An arginine sits on a strand of our target, a peptidase M23 domain-containing protein from Pseudomonadota, beside a patch of greasy and aromatic side chains. Our binder is a nanobody that lies across this surface. Every structure and binding outcome here is a computer prediction, and none is a laboratory measurement.

Target sequence: MPAAVSAKGWRWPAQGQLIGRFVAGDPKRQGIDIAGNAGQPVLAAADGVVVYSGAGLVGYGELIIVKHSDEWLSAYAHNRRRLVGEGAQVKAGQQIAELGRTGTSRDMLHFEVRRNGKPVDPLQVLPPP

Starting nanobody: QVQLAETGGGLVQPGGARTLSCAASESLDNLLFMGWYRQAPGKPRELVAEILRNGKTTYGDSLKGRFTISRDNAANTVNLQMNNLAPEDTALYYCNANVIFRRFGGKYWGQGTQVTVSS

Here is the predicted structure of the unmutated complex.
């Protein structure tokens, strides 16, 4: 359980090797990258409501964004198939997408966490690997 | 950068009604979601209502039924209809918008508009 973070119940959104890390201030490194296999389940990291489900943001491919509270959002990019639409209520651990490579060069999940609109290191809220 | 401008505040008698309006400098379709918050003196800012891109709404726990949030895409505004106002509704009301951009992101706030409910 992260001692400095108030967000309880965060879970890893996919199983796999961490192949990219958050770098503060780097617009190309605003989250983490988790290697995986095409079709692998992508899970909501925490309870929330889907506020975006589409492919309209350049560089993210098929993208889901979940609002967890007034403070916290998470984003799930590069999916091959989105399983939830905008407005859907989701629970931590619920499958929301299938992992893919849309908008990128390999099968992976790009996962971002935002606090008050600002990207933060997801490793600060996720449980220890 | 998104600019938000609230209008419609002022003095209201108890039991009265008022509509607040928030004009955005960006098309509402380019925003992730928008909401209204309020802050009474000495109290933390609290959610009043929010509206998603698909039109789904959420209200603060004690406010449902008296307040209605809506969006007007033609006017590019998000409106808060407040009915049956009481002294406890006295507060500075803020419009808020959230955006997601690869290099830009954030939560943007208006300057606020005061609603004062008096006898």
């Amino acid at each position: 359980m992260p001692a400095a973070v108030s967000a309880k119940g965060w879970r890893w959104p996919a199983q796999g090797q961490l192949i990219g890390r958050f770098v503060a201030g780097d617009p190309k490194r605003q989250g983490i990258d988790i290697a995986g296999n095409a079709g692998q389940p992508v899970l909501a990291a925490a309870d929330g409501v889907v506020v975006y489900s589409g492919a309209g943001l350049v560089g993210y491919g098929e993208l889901i964004i979940v609002k967890h509270s007034d403070e916290w959002l998470s984003a799930y990019a590069h999916n091959r198939r989105r399983l939830v639409g905008e407005g859907a209520q989701v629970k931590a651990g619920q499958q929301i997408a299938e992992l893919g490579r849309t908008g990128t060069s390999r099968d992976m999940l790009h996962f971002e966490v935002r606090r008050n609109g600002k990207p933060v290191d997801p490793l600060q809220v996720l449980p220890p690997p | 950068q998104v600019q938000l401008a609230e209008t419609g505040g002022g003095l209201v008698q108890p039991g009265g009604a008022r509509t607040l309006s928030c004009a955005a400098s960006e098309s509402l379709d380019n925003l992730l979601f928008m909401g209204w918050y309020r802050q009474a003196p000495g109290k933390p800012r609290e959610l009043v209502a929010e509206i998603l891109r698909n039109g789904k709404t959420t209200y603060g726990d004690s406010l449902k039924g008296r307040f209605t949030i809506s969006r007007d895409n033609a006017a590019n505004t998000v409106n808060l209809q407040m009915n049956n106002l009481a002294p406890e509704d006295t507060a500075l009301y803020y419009c808020n918008a959230n955006v997601i951009f690869r290099r830009f992101g954030g939560k943007y706030w208006g300057q606020g508009t005061q609603v004062t409910v008096s006898s």

Numbering runs sequentially along each chain, with no antibody scheme. Substitutions are always in the binder, and target residues are identified as such. Each round is compared with the reference, the best design so far.

## Round 1

Q: In CDR3, F101 grazes target R114 and R102 rests on target Y60. Does F101L/R102K leave predicted binding unchanged?

A: No, it goes up, and this becomes the reference. L101 has no steady contact and K102 only brushes target L57, so the contacts do not explain the gain.

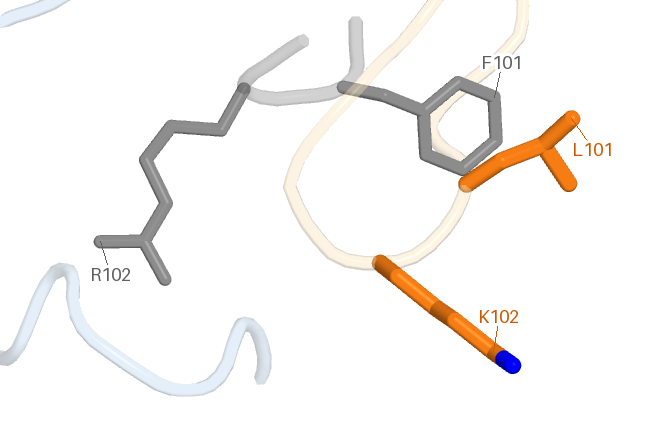
F101L/R102K, with the old binder overlaid on the new pose, old side chains gray and new ones orange; target residues, blue in these close-ups, are too distant to appear. Dashes in these pictures mark polar contacts in a single prediction; the text counts only contacts that most of the models share.

## Round 2

Q: L52 in CDR2 lies against target V51, while R103 skims target P27, Q30, Y60 and R114. Is L52F/R103I expected to bind less well than the reference?

A: Yes, weaker binding is predicted. F52 still meets V51, and I103 settles on P27 alone. The larger ring finds no new partner, and arginine's long reach may be missed.

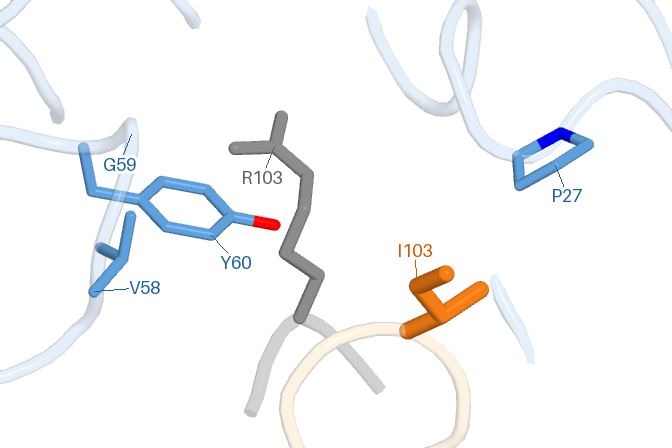
R103I with target P27, V58, G59 and Y60.

## Round 3

Q: L32 in CDR1 nestles against target V51, Y52 and I65; N54 hydrogen-bonds to the backbone of target E86; K102 brushes target L57. Is L32E/N54Y/K102L predicted to be favourable?

A: No, strongly unfavourable, and no reliable binding pose emerges. Putting a charge against a hydrophobic patch is a plausible cause, though any of the three could contribute.

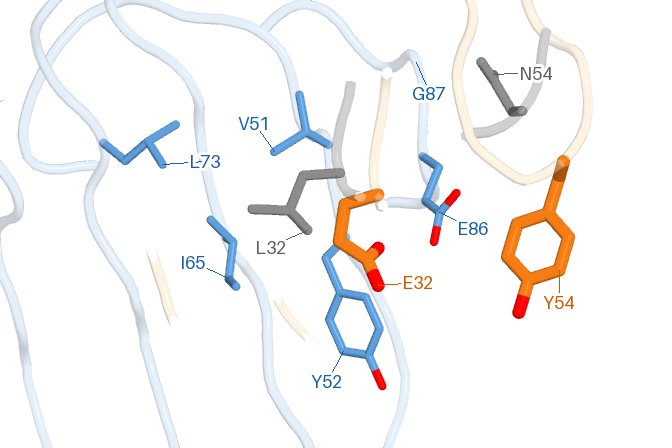
L32E/N54Y with target V51, Y52, I65 and E86.

## Round 4

Q: N98 just reaches target L73, and F104 just reaches target R114. What is the computed outcome of N98Y/F104L?

A: No meaningful shift, so the reference stays. Y98 lies against target L73 and G117, while L104 has no lasting partner. Added contact need not mean a better design.

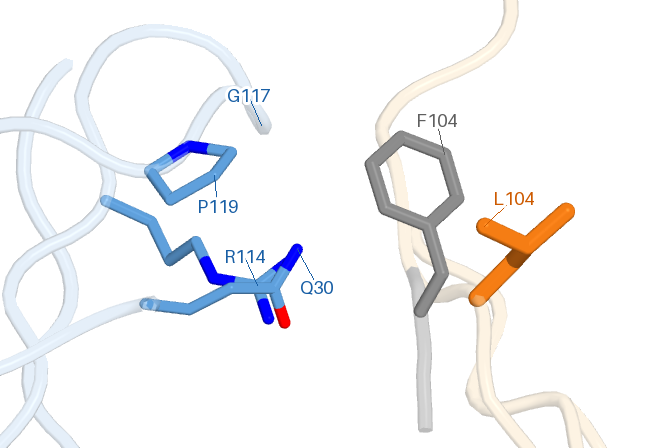
F104L with target Q30, R114 and G117.

## Round 5

Q: F33 sits against target V51, K67 and L73, and R103 lightly touches target P27, Q30, Y60 and R114. Does F33Y/R103L leave modelled binding unchanged?

A: No, it goes down. Y33 loses L73, and L103 grazes only P27 and Q30. The added hydroxyl may fit this largely nonpolar spot poorly, but the arginine is gone too.

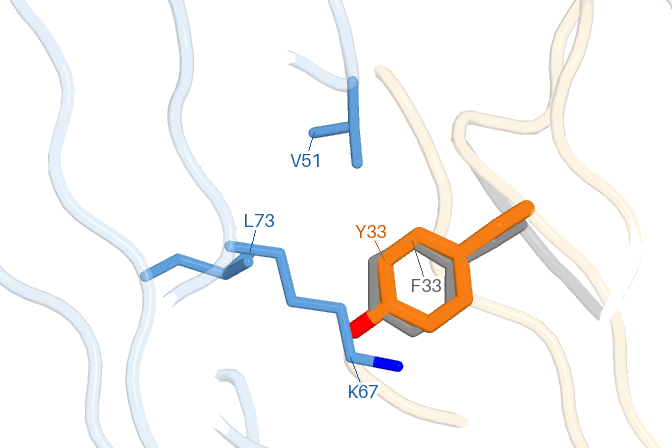
F33Y with target V51, K67 and L73.

## Round 6

Q: I100 leans on target Y52 and L57, and K102 brushes L57. Is I100F/K102R expected to bind less well?

A: No, better binding is expected, and we have a new reference. F100 contacts target Y60, I65, A75 and R114. The restored R102 rests on Y60 and hydrogen-bonds to the backbone of target G59, while binder L101 gains a backbone hydrogen bond to R114. Although L32 loses target V51, the ring seems to fill a hollow and help seat the loop; the two substitutions share the credit.

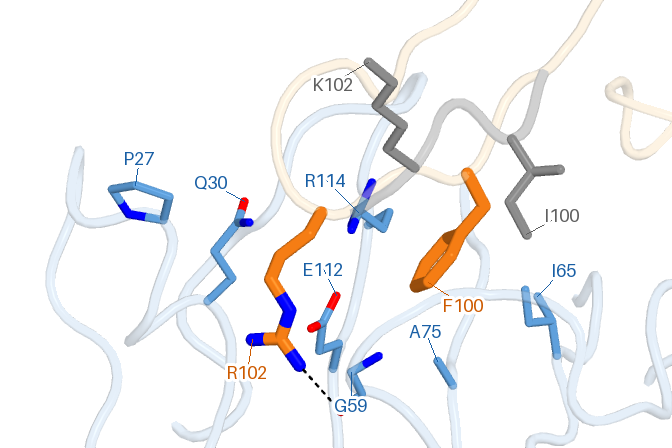
I100F/K102R with target G59, I65, A75 and R114.

## Round 7

Q: L32 touches target Y52 and I65, F100 occupies the hollow, and L101's backbone bonds to target R114. Is L32F/F100L/L101Y a favourable change in the model?

A: No, it is heavily unfavourable. The binder shifts: F32 trades I65 for target L57, L100 loses target Y60 and A75, and Y101 loses the hydrogen bond. CDR2 also loosens at target E86 and G87, suggesting that poor fit in the hydrophobic patch spreads outward.

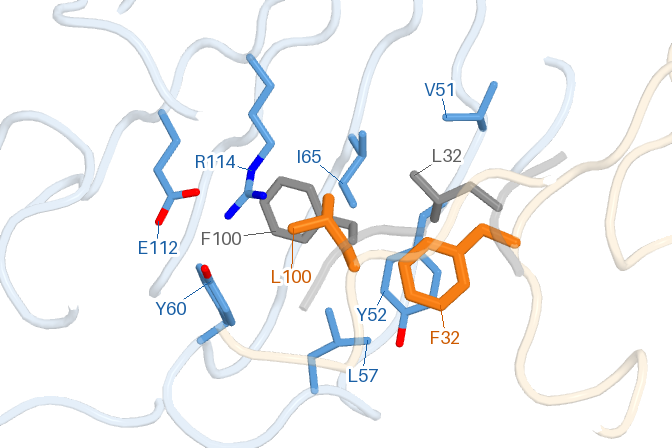
L32F/F100L with target Y52, L57, Y60 and I65.

## Round 8

Q: R53 lies on target Y52 and forms a salt bridge with target E86; R103 grazes target P27. What is the predicted outcome of R53F/R103Q?

A: A large reduction. Q103 rests on P27, but F53 hardly reaches E86, and CDR2's hydrogen bonds rearrange, with N54 releasing E86 and K56 releasing target G87. A ring cannot pair with a carboxylate, and that pairing probably positions the loop.

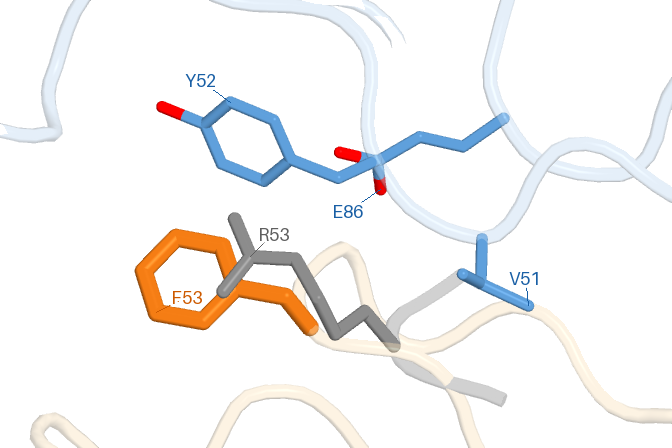
R53F with target V51, Y52 and E86.

## Round 9

Q: F100 contacts target Y60, I65, A75 and R114. K107 hydrogen-bonds to the backbone of target D70 and touches target N116. Does F100L/K107D leave computed binding unchanged?

A: No, it drops sharply. L100 holds only target L57, and binder L101 and R102 lose R114 and Y60, respectively. D107 keeps N116 but loses the hydrogen bond. Leucine may underfill the hollow, and aspartate cannot donate a hydrogen bond as lysine does.

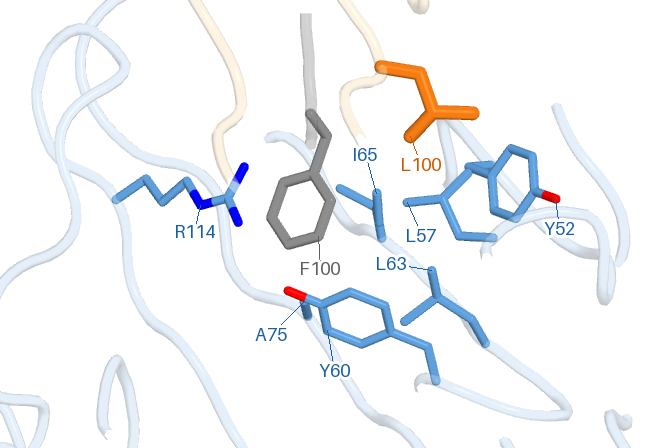
F100L with target L57, Y60, I65, A75 and R114.

## Round 10

Q: With F100 again in the hollow and K107 bonded to target D70, is F100I/K107S expected to bind less well?

A: Yes, much weaker binding is predicted. The pose moves, I100 sits on target Y52 and L57, and the same L101 and R102 contacts vanish. Neutral S107 also misses D70, perhaps being too short, so an added negative charge is not needed for such a loss.

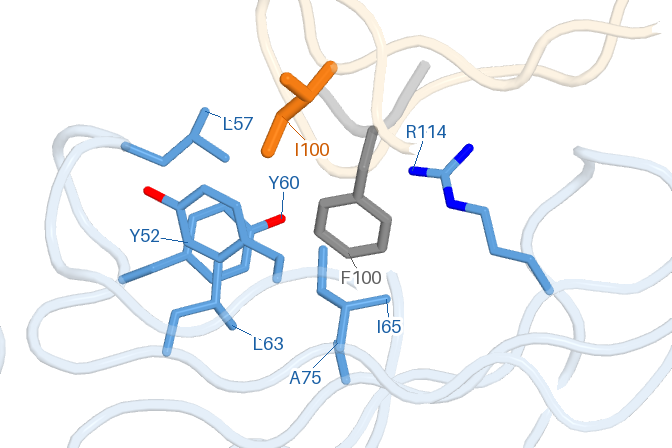
F100I with target Y52, L57, Y60, I65 and R114.

## Round 11

Q: L32 lies against target Y52 and I65, and F100 shares I65 with it. Is L32R/F100A predicted to be favourable?

A: No, very unfavourable. A100 scarcely touches the target, and binder L101 moves onto target Y60, L63 and I65 as the pose shifts. R32 leaves I65 and forms a salt bridge with target E86, while N54 loses E86. The new ion pair apparently cannot repay the disrupted packing.

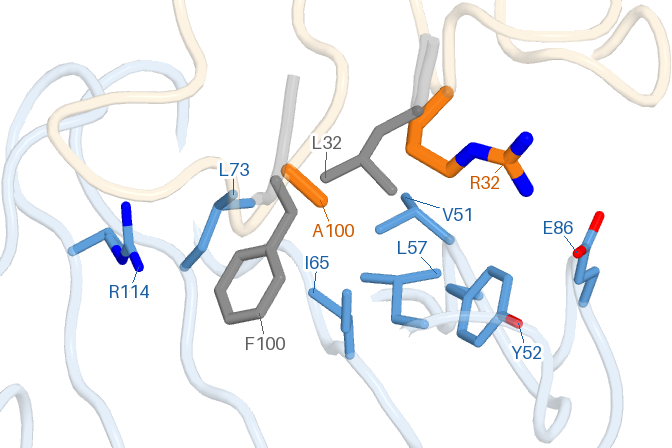
L32R/F100A with target Y52, I65, E86 and R114.

## Round 12

Q: R53 pairs with target E86 and lies on target Y52, R103 grazes target P27, and G105 skims target R114 and G117. What is the modelled outcome of R53Y/R103T/G105N?

A: A steep reduction. T103 rests on P27 and N105 makes only glancing contacts. Y53 hardly meets E86, and N54 and K56 lose their hydrogen bonds to target E86 and G87. This echoes round 8, pointing again to the missing salt bridge.

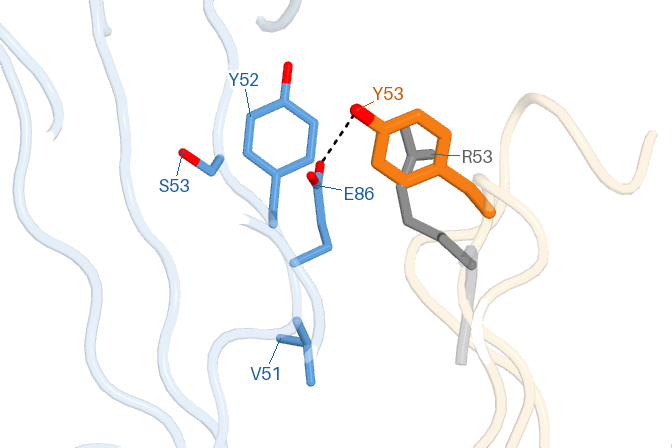
R53Y with target V51, Y52 and E86.

## Round 13

Q: F100 fills the hollow by target I65, and R103 grazes target P27. Does F100P/R103L leave predicted binding unchanged?

A: No, it falls. P100 reaches only target L57, and L103 has no steady partner. Binder L101 moves onto target Y60, I65 and R114 but loses its backbone hydrogen bond, so it seems an incomplete stand-in for the ring.

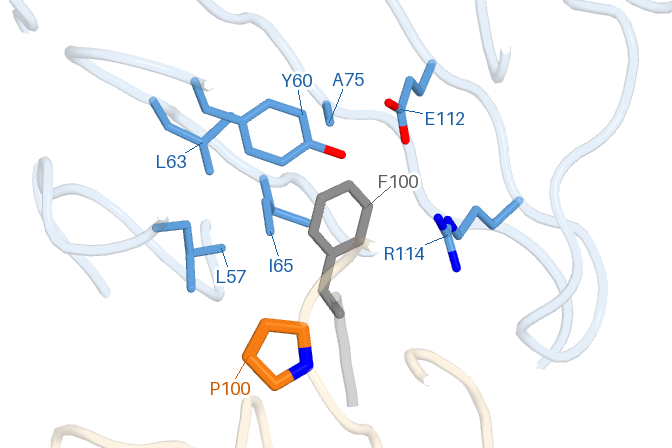
F100P with target L57, Y60, I65 and R114.

## Round 14

Q: F33 contacts target V51, K67 and L73, R53 pairs with target E86, and G106 skims target G117. Is F33M/R53L/G106T expected to bind less well?

A: Yes, far weaker binding is predicted, and the model cannot place the binder with confidence. Leucine cannot form the salt bridge, but the lost ring or the lost glycine could matter too.

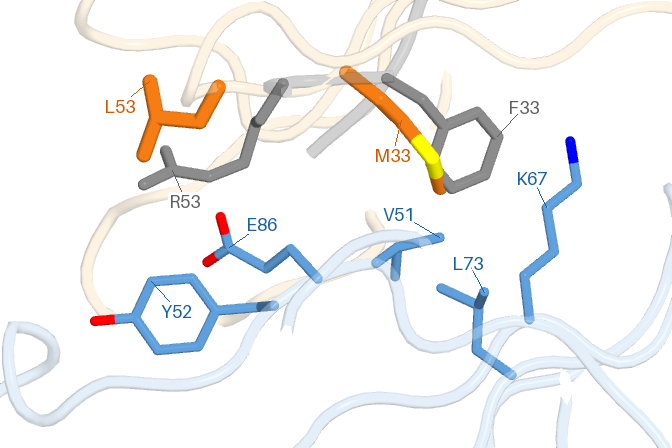
F33M/R53L with target V51, K67, L73 and E86.

## Round 15

Q: L32 touches target Y52 and I65, and N54 hydrogen-bonds to the backbone of target E86. Is L32F/N54H computed to be favourable?

A: No, markedly unfavourable. F32 keeps both partners and adds target L57; H54 touches E86 without the hydrogen bond. That lost bond may be costly, or the ring at 32 may be too bulky.

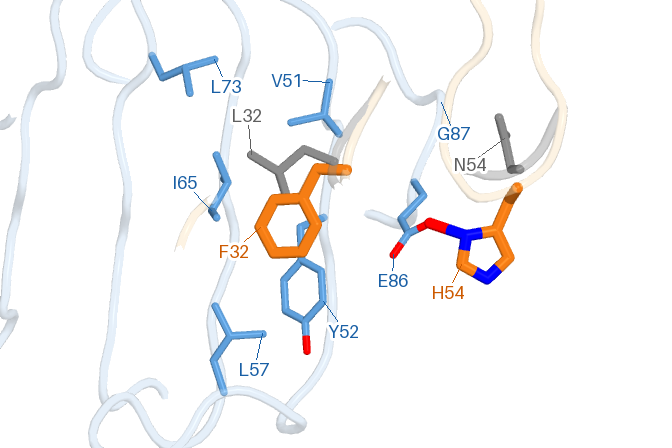
L32F/N54H with target Y52, L57, I65 and E86.

## Round 16

Q: E50 forms a salt bridge with target K67, though close to the like charge of target D70. L101 bonds to target R114, and R102 engages target G59 and Y60. What is the predicted outcome of E50V/L101Y/R102E?

A: A reduction. V50 and Y101 have no steady contacts, and E102 merely grazes R114. Any relief from repulsion by D70 seems outweighed by the lost polar links.

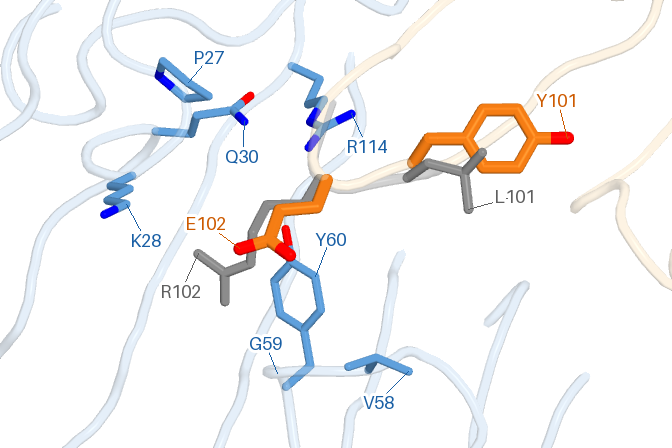
L101Y/R102E with target G59, Y60 and R114.

## Round 17

Q: N98 and F104 now have no steady target contact, and L101's backbone bonds to target R114. Does N98M/L101E/F104G leave modelled binding unchanged?

A: No, it goes up, and this becomes the reference. M98 lies along target L73, N116 and G117. E101 keeps the backbone bond to R114, and G104 adds another. Glycine's flexibility may let the loop approach, and glutamate may suit the nearby positive charge, though no salt bridge appears. No substitution can be credited alone.

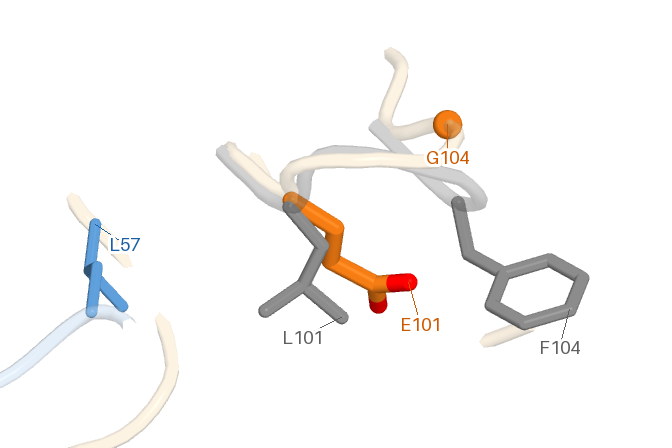
L101E/F104G with target L57.

## Round 18

Q: V99 skims target G117, and E101's backbone bonds to target R114. Is V99P/E101F expected to bind less well than the reference?

A: Yes, far weaker binding is predicted. P99 has no steady contact. F101 loses the hydrogen bond and moves onto target I65, L73, A75 and R114, while F100 loses target Y60 and I65. The second ring seems to displace the first, and proline may also distort the loop.

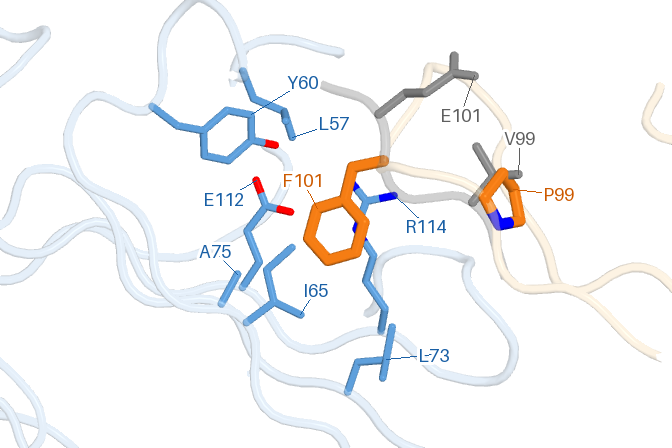
V99P/E101F with target Y60, I65, A75 and R114.

## What the target wants

The best design comes from round 17. It differs from the start by N98M/I100F/F101E/F104G and is predicted to bind far better, with a confidently modelled interface.

Final nanobody: QVQLAETGGGLVQPGGARTLSCAASESLDNLLFMGWYRQAPGKPRELVAEILRNGKTTYGDSLKGRFTISRDNAANTVNLQMNNLAPEDTALYYCNAMVFERRGGGKYWGQGTQVTVSS

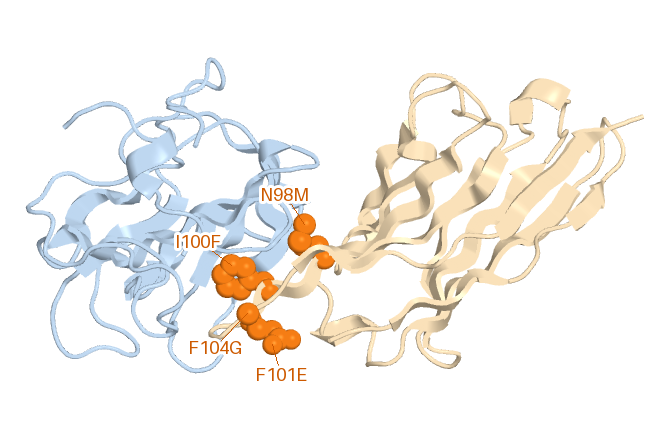
The final complex, with the target pale blue, the binder pale orange and the side chains that differ from the start as orange spheres.

The predictions favour a hydrophobic centre: phenylalanine at binder position 100, among target L57, Y60, I65, A75 and R114, with L32 and F33 covering the neighbouring patch around target V51. Methionine at 98 extends the packing along target L73.

Around that centre, they favour matched polar partners: binder R53 and N54 for target E86, K56 for target G87, E50 for target K67, and K107 for target D70 and N116. In CDR3, the favoured design presents the backbone of E101 and G104 to target R114, with R102 on target Y60 and R103 on target P27.

The predictions argue against smaller side chains at 100, charge or extra bulk at 32, aromatic rings at 101, and giving up the arginine at 53 or 103. Because every round combines substitutions, these preferences are inferences, firmest where the same pattern recurs.